Variants of an antibody Fv against a Bacillota acyl carrier protein

The starting design was an antibody Fv modelled against a largely helical, acidic face of acyl carrier protein from Bacillota, with loops from both its heavy chain (HC) and light chain (LC) in contact. Binding was never measured, and all structures and outcomes here were computed predictions.

Target sequence: MAFDKIREIIVEQLKVDIDSVTMNTDLLKDLEADSLDAAEILVAIEEEYDIEIPEEEADKFQKVADIVNYVEENR

Starting design: VH: EVQLVQSGAEVKKPGSSVKVSCKASGGSLRHYSVSWVRQAPGQGLEWMGAIIPALDTTNYAQKFQGRVTITADESTSTAYMELSSLRSEDTAVYYCARQGPLSDPLAYWGQGTLVTVSS VL: NFMLTQPHSVSESPGKTVTISCTRSSGSITREFVQWYQQRPGSAPTTVIYEDNKRPSGVPDRFSGSIDSSSNSASLTISGLKTEDEADYYCQSFDRSTRALVFGGGTKLTVL

The predicted pose of the binder on its target:
């Protein structure tokens, strides 16, 4: 159920339509986020779930599902 | 409840530098944007710059580029602002403010630090 | 790069309602969230509205925020005015292109 909260964080950061964010959404390609936007989203997720996302794991993320799956496995 | 506590008032000579600290208690600065905002006597709020400690990313207002340095120390939950080449028009109250992501979007302000620049 | 314009001062009697405007000069007011801060003389600013229209815990519900996209402005409305509401009020938004906070010029509210 982390998807709903992660979608809220993305919408907050980018102020995009909530319906444009799905598990299959690519932050950079589909929402036109830059790399700093993506980094700030991950920072917000780390705060929300009290986790630390190693850079080498974060570098592998492309879709929202990658982030959601990581959070579900590490929360 | 997060509280931001700033260092005490300072009196400085023109041409010198000042470094103001901003310590968080009851919370962290790591995952937040920490801004520095100043207010000259009788004037409005003027943004100077910010840091996101988790990213070690700083951003400065163009007016202050080259004179301001903003840093953070996560081990002490403290942010710092250093302003160099001080002039009389730099006399102001300097505030820190923590503004966060969705889970804690509310801005919290320090009590302010008066910096007086006089000959 | 944009400015937020507020009236320099407003005044009204206790028990009445005031609205303080905050007009964005370029780009849409809806693009970024607007915050409102209250600053009493000699004190630090405190948040009375965040994310356009949300109130922090402890802020009375007579404070409300709104956005009007047709006039490209945000508004702070204070109903049931009390003398303790006498303060300076600032709107603030975010400029994503420069990643800077942008403050309005401030409005002095006099309750008389």
């Amino acid at each position: 159920m982390a998807f709903d909260k992660i979608r809220e964080i993305i919408v907050e950061q980018l102020k995009v339509d909530i319906d444009s964010v799905t598990m299959n959404t690519d932050l950079l390609k589909d929402l036109e986020a830059d790399s700093l936007d993506a980094a700030e989203i991950l920072v917000a997720i780390e705060e929300e779930y009290d986790i630390e996302i190693p850079e080498e794991e974060a570098d592998k993320f492309q879709k929202v599902a990658d982030i959601v799956n990581y959070v579900e496995e590490n929360r | 409840e997060v509280q931001l506590v700033q260092s005490g008032a300072e009196v400085k000579k023109p041409g010198s530098s000042v470094k103001v600290s901003c310590k968080a208690s009851g919370g962290s600065l790591r995952h937040y944007s920490v801004s520095w905002v100043r207010q000259a006597p009788g004037q409005g709020l003027e943004w100077m710059g910010a840091i996101i400690p988790a990213l070690d990313t700083t951003n400065y207002a163009q007016k202050f580029q080259g004179r301001v340095t903003i840093t953070a120390d996560e081990s002490t939950s403290t942010a710092y602002m250093e302003l160099s080449s001080l002039r009389s028009e730099d006399t102001a109250v300097y505030y820190c403010a923590r503004q966060g992501p969705l889970s804690d979007p509310l801005a919290y302000w320090g009590q302010g630090t008066l910096v007086t620049v006089s000959s | 790069n944009f400015m937020l314009t507020q009236p320099h001062s407003v005044s009204e009697s206790p028990g009445k309602t005031v609205t303080i405007s905050c007009t964005r000069s370029s780009g849409s007011i809806t693009r970024e969230f607007v915050q409102w801060y209250q600053q009493r003389p000699g004190s630090a600013p405190t948040t009375v509205i965040y994310e356009d229209n949300k109130r922090p815990s402890g802020v009375p519900d007579r404070f409300s925020g709104s956005i009007d996209s047709s006039s490209n402005s945000a508004s702070l409305t204070i109903s049931g005015l009390k003398t303790e509401d006498e303060a300076d009020y600032y709107c603030q938004s975010f400029d994503r292109s420069t990643r800077a906070l942008v403050f309005g010029g401030g409005t002095k509210l006099t309750v008389l």

Numbering is sequential along each chain, and binder residues are marked HC or LC. In the first heavy loop, HC R30 paired with target E52, while HC H31 and Y32 met target E47. HC I52, A54 and L55 together covered target A39, E40 and V43, and HC P101 and L102 lay against target A44, E8, I9 and E12. LC T30, F33 and D52 gathered around target K15, while LC R96 and R99 shared target D37. Each variant was made from the working design, the best one up to that point.

The first variant was HC H31A + LC D52E. The histidine had touched target V43 and hydrogen-bonded to E46 and E47, while the aspartate had paired with target K15. The prediction was a large reduction in binding, and no reliable pose emerged. Alanine cannot supply those hydrogen bonds, although the longer acid may also have contributed.

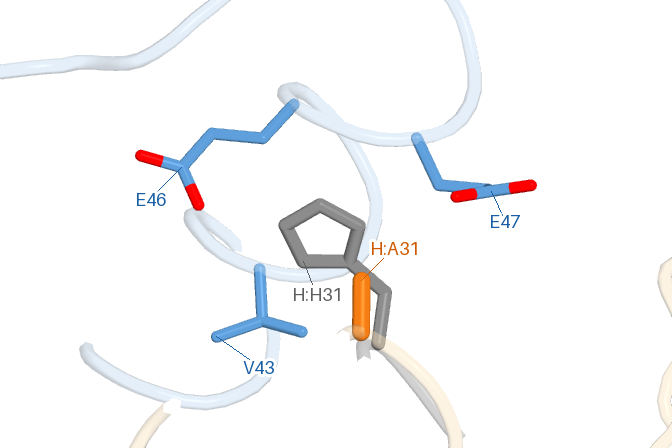
HC H31A overlaid on the earlier pose near target V43, E46 and E47, with the old side chain gray, the new one orange and target residues blue. In every panel, a dashed line is a polar contact in that particular model; the text counts only contacts that most of the models share.

HC D104H replaced an aspartate that had no stable contact. The binder bearing it was predicted to outperform the start and became the working design. The histidine only grazed target E12, while HC L102 traded its contact with target E12 for E40. Removing a negative charge beside an acidic surface plausibly eased repulsion.

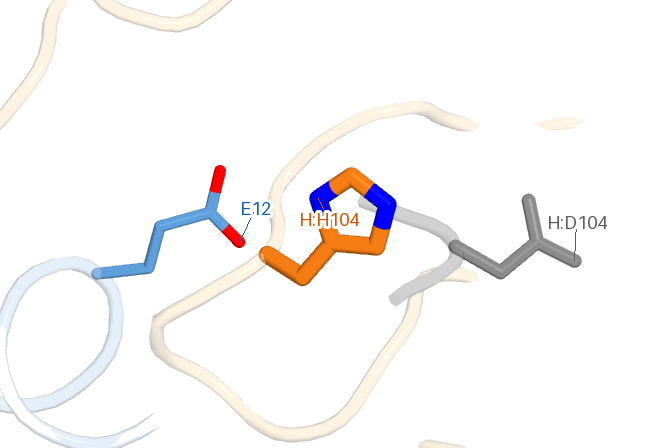
HC D104H near target E12, with the old binder overlaid on the new pose.

HC P101F + LC E32S changed a proline resting on target A44 and a glutamate skimming target K15. By the prediction, the pair probably impaired binding severely. The binder could not be placed with confidence, perhaps because phenylalanine crowded the helix or the loop lost the stiffness of proline.

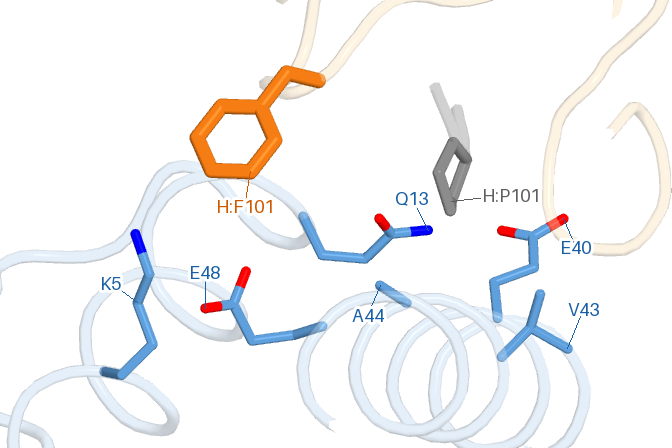
HC P101F overlaid on the earlier pose near target K5, Q13, E40, V43, A44 and E48.

HC L102G removed a side chain that lay against target E40. The computed verdict was much weaker binding, with no dependable pose. In the loop as it then stood, lost packing or the added flexibility of glycine may have been responsible.

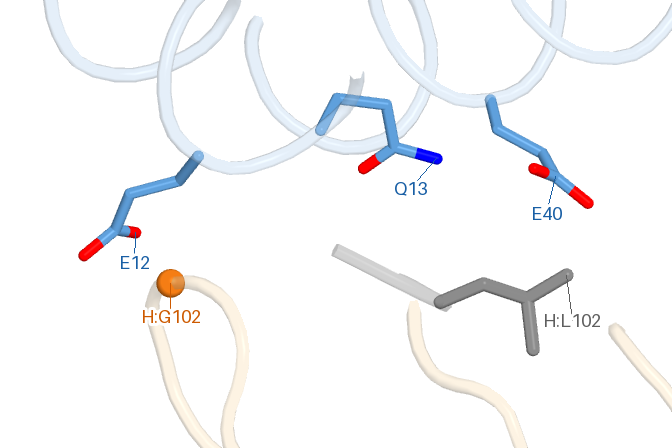
HC L102G overlaid on the earlier pose near target E12, Q13 and E40.

HC S103N + LC F33Q replaced a serine hydrogen-bonded to the backbone of target E12 and a ring lying against target E12 and K15. This binder was predicted to fall far short of the working design. Its placement was uncertain. Glutamine may have covered the aliphatic stems of those charged residues poorly, though neither replacement was isolated.

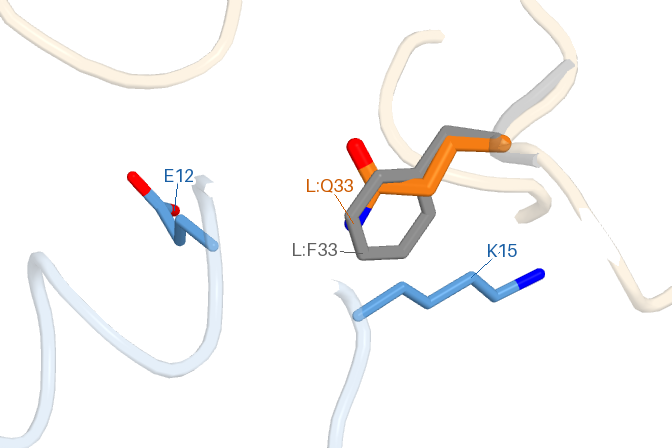
LC F33Q overlaid on the earlier pose near target E12 and K15.

HC L102G + LC F33P took the leucine from target E40 and the ring from target E12 and K15. The pair was expected to impair binding greatly. No reliable pose resulted, and since the glycine alone had done likewise, the effect of proline could not be separated.

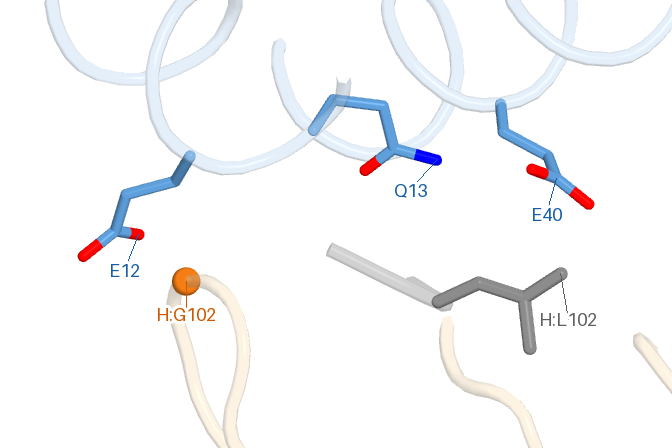
HC L102G overlaid on the earlier pose beside target E12, Q13 and E40.

LC T30G + F33P altered the same ring and a threonine whose backbone hydrogen-bonded to target K15. The prediction was a steep loss of binding, without a trustworthy pose. Glycine loosens a backbone and proline constrains it, so together they may have reshaped the loop.

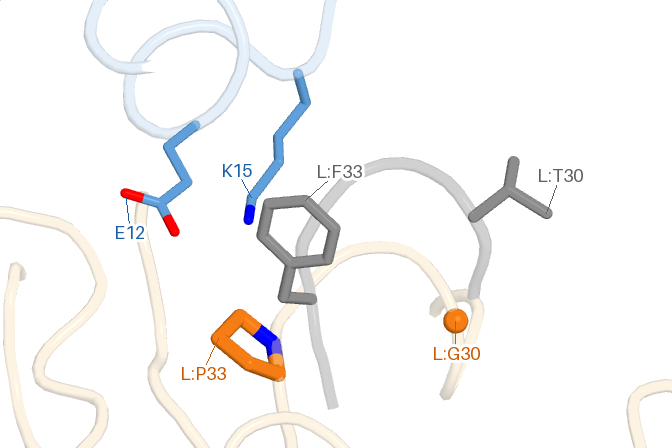
LC T30G + F33P near target E12 and K15.

LC F33W + R96V enlarged the ring beside target E12 and K15 and removed an arginine that engaged target D37 and the Q13 backbone. The binder bearing both was predicted to underperform by a wide margin. Its contacts were unresolved, but valine cannot form a salt bridge, and tryptophan may have been too bulky.

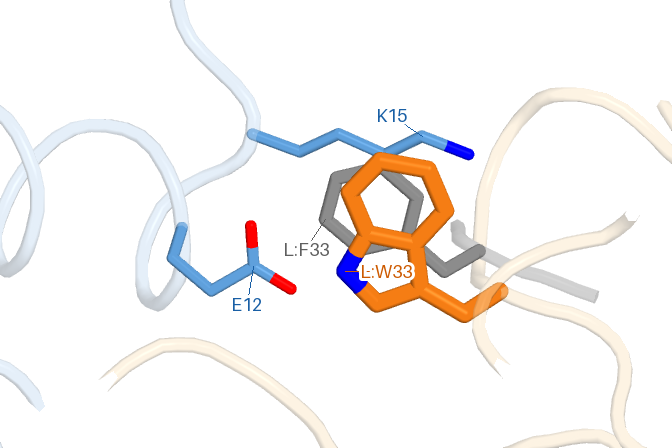
LC F33W near target E12 and K15.

HC Y32R + LC F33L replaced two aromatic residues, the first packed against and hydrogen-bonded to target E47, the second against target E12 and K15. As modelled, this probably weakened binding greatly. No pose was credible, suggesting that a positive charge near target E47 could not make up for the two rings.

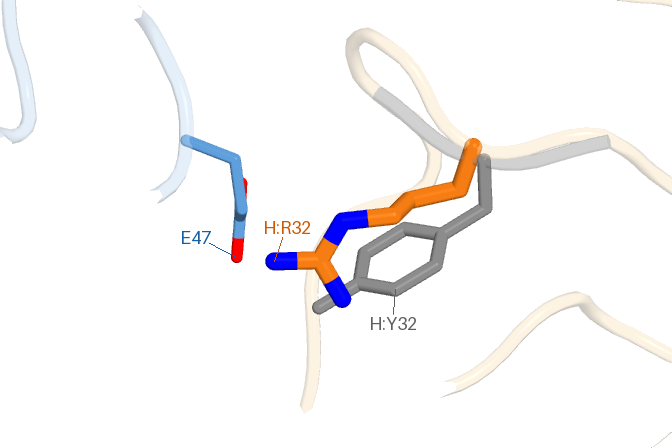
HC Y32R overlaid on the earlier pose near target E47.

HC I52N + LC R99F changed an isoleucine touching target E40 and an arginine that lay on target L36 while pairing with D37 and E40. The computed result was a sharp reduction in binding, with no settled placement. Phenylalanine might suit the leucine but cannot balance the acids, a plausible part of the loss.

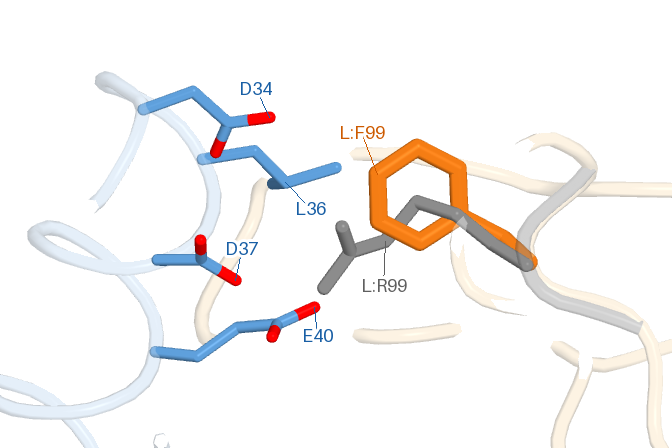
LC R99F overlaid on the earlier pose near target D34, L36, D37 and E40.

HC Y32H + LC R99H replaced the tyrosine at target E47 and the arginine at target L36, D37 and E40. This binder was predicted to trail the working design badly and could not be positioned reliably. Histidine, shorter than either and mostly neutral, may have lacked the necessary reach or charge.

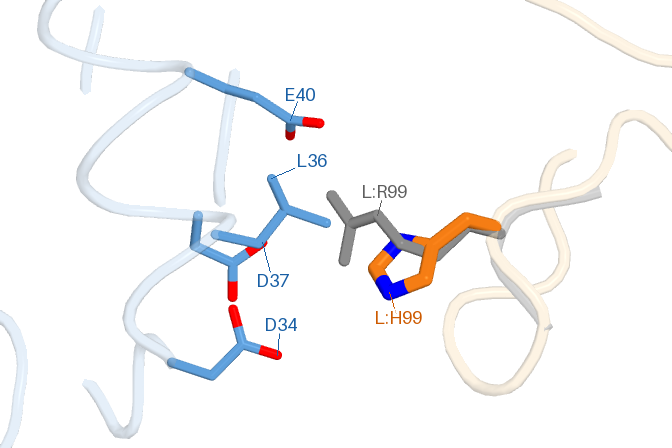
LC R99H overlaid on the earlier pose near target D34, L36, D37 and E40.

HC S103K exchanged the serine bonded to the backbone of target E12 for lysine. It was expected to impair binding severely, and gave no dependable pose. Despite its complementary charge, the long side chain may not have fitted there.

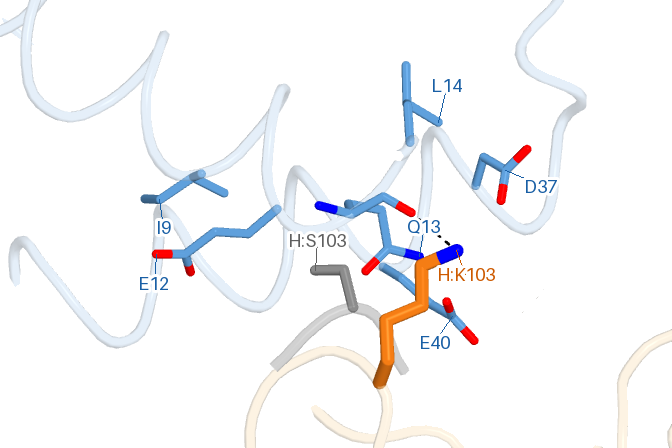
HC S103K near target I9, E12, Q13, L14, D37 and E40.

HC G100R + S103P changed a glycine without lasting contacts and the same serine at target E12. The prediction was enhanced binding, and both joined HC D104H in the working design. The arginine found no steady partner, the proline only brushed target E12, and HC L102 left target E40. These contacts did not explain the gain, which may have reflected added positive charge or a stiffer loop.

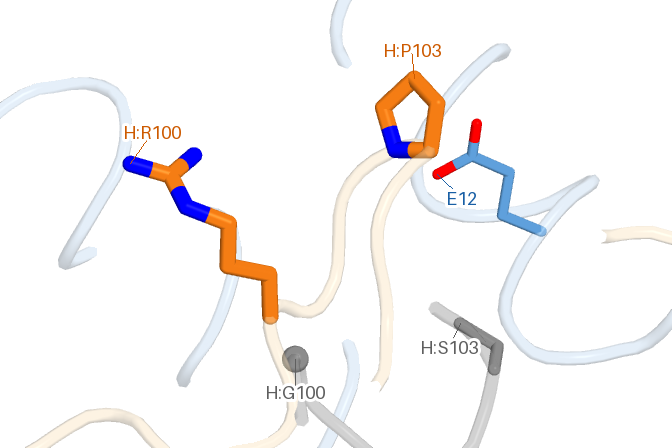
HC G100R + S103P near target E12, with the old binder overlaid on the new pose.

HC L102Y + LC R99K replaced the now unengaged leucine and the arginine at target L36, D37 and E40. The binder bearing them was predicted to underperform the working design. In a shifted pose, the tyrosine touched target K15 and made a backbone hydrogen bond to Q13, while the lysine kept target L36 and paired with D34 and D37. HC R30 moved its salt bridge from target E52 to E46, and HC H31 lost target V43 and its hydrogen bond to E47. The losses apparently outweighed the new contacts.

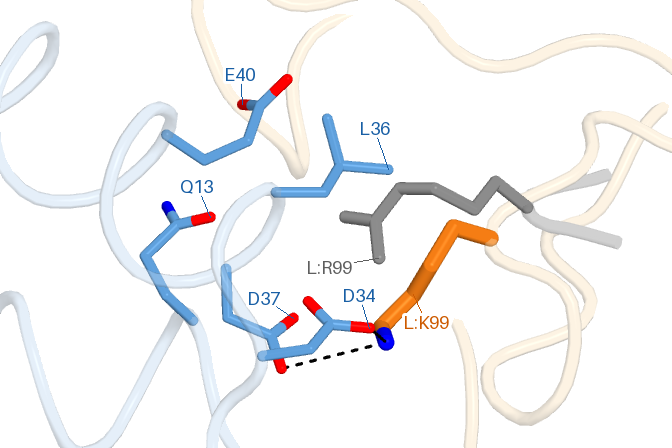
LC R99K near target Q13, D34, L36, D37 and E40.

HC Y32H + LC R96I altered the tyrosine at target E47 and the arginine at target Q13 and D37. By the prediction, the pair probably impaired binding greatly. The pose was unresolved, possibly because polar contacts were weakened at two separate sites.

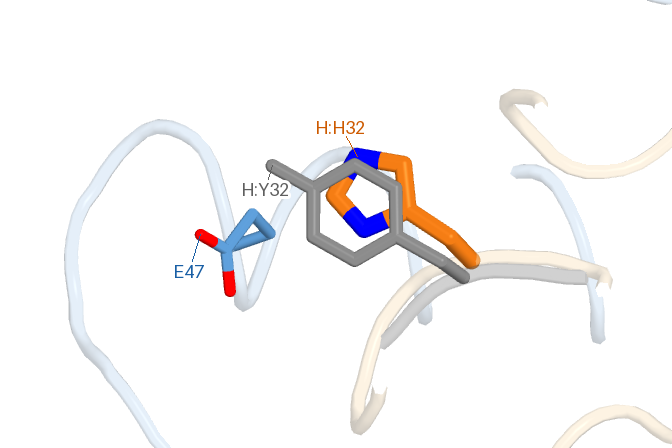
HC Y32H overlaid on the earlier pose near target E47.

HC Y32W + LC F33Y enlarged the aromatic residue at target E47 and the one at target E12 and K15. The computed verdict was a large loss of binding. The tryptophan held no stable contact, the new tyrosine retained only target K15, and LC E32 lost a backbone hydrogen bond to that lysine. Aromatic character alone seemed insufficient at one or both positions.

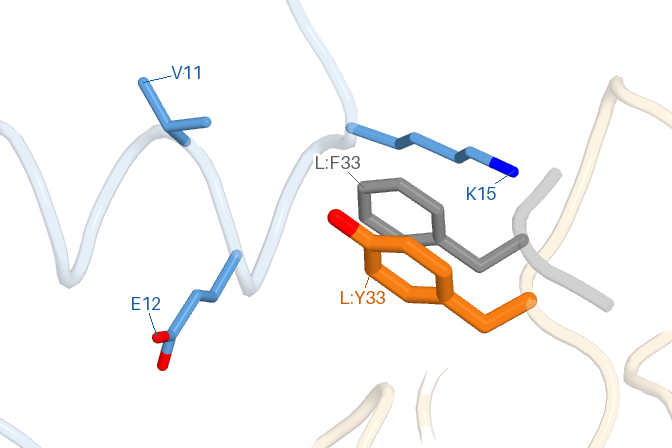
LC F33Y near target V11, E12 and K15.

HC L102G + P103N replaced the unengaged leucine and the proline that brushed target E12. The binder bearing them was predicted to outperform the working design by a wide margin and took its place. The glycine only grazed target Q13 and E40, and the asparagine had no steady partner. However, HC R100 now formed a salt bridge with target E12, while HC H104 and the HC P101 backbone hydrogen-bonded to target Q13. HC I52 and L55 left target E40, and LC E32 lost its bond to target K15. A more flexible loop probably let the neighbours engage. Both new residues had appeared in poorly ranked variants lacking HC R100, so their value seemed to depend on context.

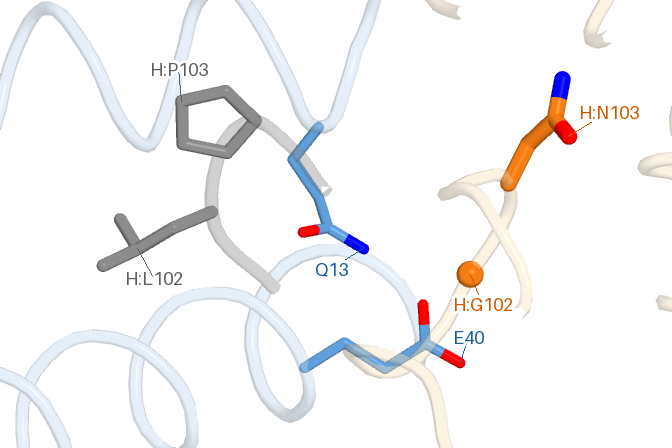
HC L102G + P103N near target Q13 and E40, with the old binder overlaid on the new pose.

The best design overall therefore carried HC G100R + L102G + S103N + D104H. It had a confidently modelled interface and was predicted to bind far better than the start.

Final design: VH: EVQLVQSGAEVKKPGSSVKVSCKASGGSLRHYSVSWVRQAPGQGLEWMGAIIPALDTTNYAQKFQGRVTITADESTSTAYMELSSLRSEDTAVYYCARQRPGNHPLAYWGQGTLVTVSS VL: NFMLTQPHSVSESPGKTVTISCTRSSGSITREFVQWYQQRPGSAPTTVIYEDNKRPSGVPDRFSGSIDSSSNSASLTISGLKTEDEADYYCQSFDRSTRALVFGGGTKLTVL

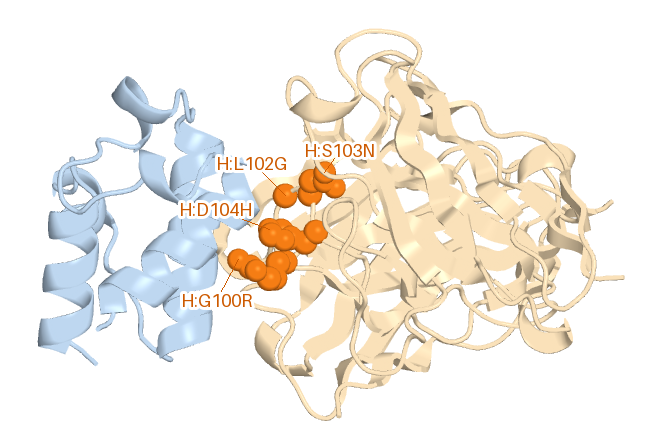
The final complex, with the target pale blue, the binder pale orange and side chains differing from the start as orange spheres.

For this target, the predictions favored positive charges and hydrogen-bond donors placed against specific acids: HC R30 at target E52, HC H31 and Y32 around target E46 and E47, HC R100 at target E12, and LC R96 and R99 across target D34, D37 and E40. Nonpolar HC A54 and L55 covered target V43, while LC F33 packed against target E12 and K15, with LC D52 balancing that lysine. In the third heavy loop, they favored histidine over aspartate at HC 104, and glycine and asparagine at HC 102 and 103 when accompanied by HC R100 and P101. They disfavored lysine at HC 103 and glycine at HC 102 without those accompanying changes. Every variant altering HC H31, Y32 or P101, or LC F33, R96 or R99, also fared worse, which argued for retaining these residues, although each was changed only as part of a pair.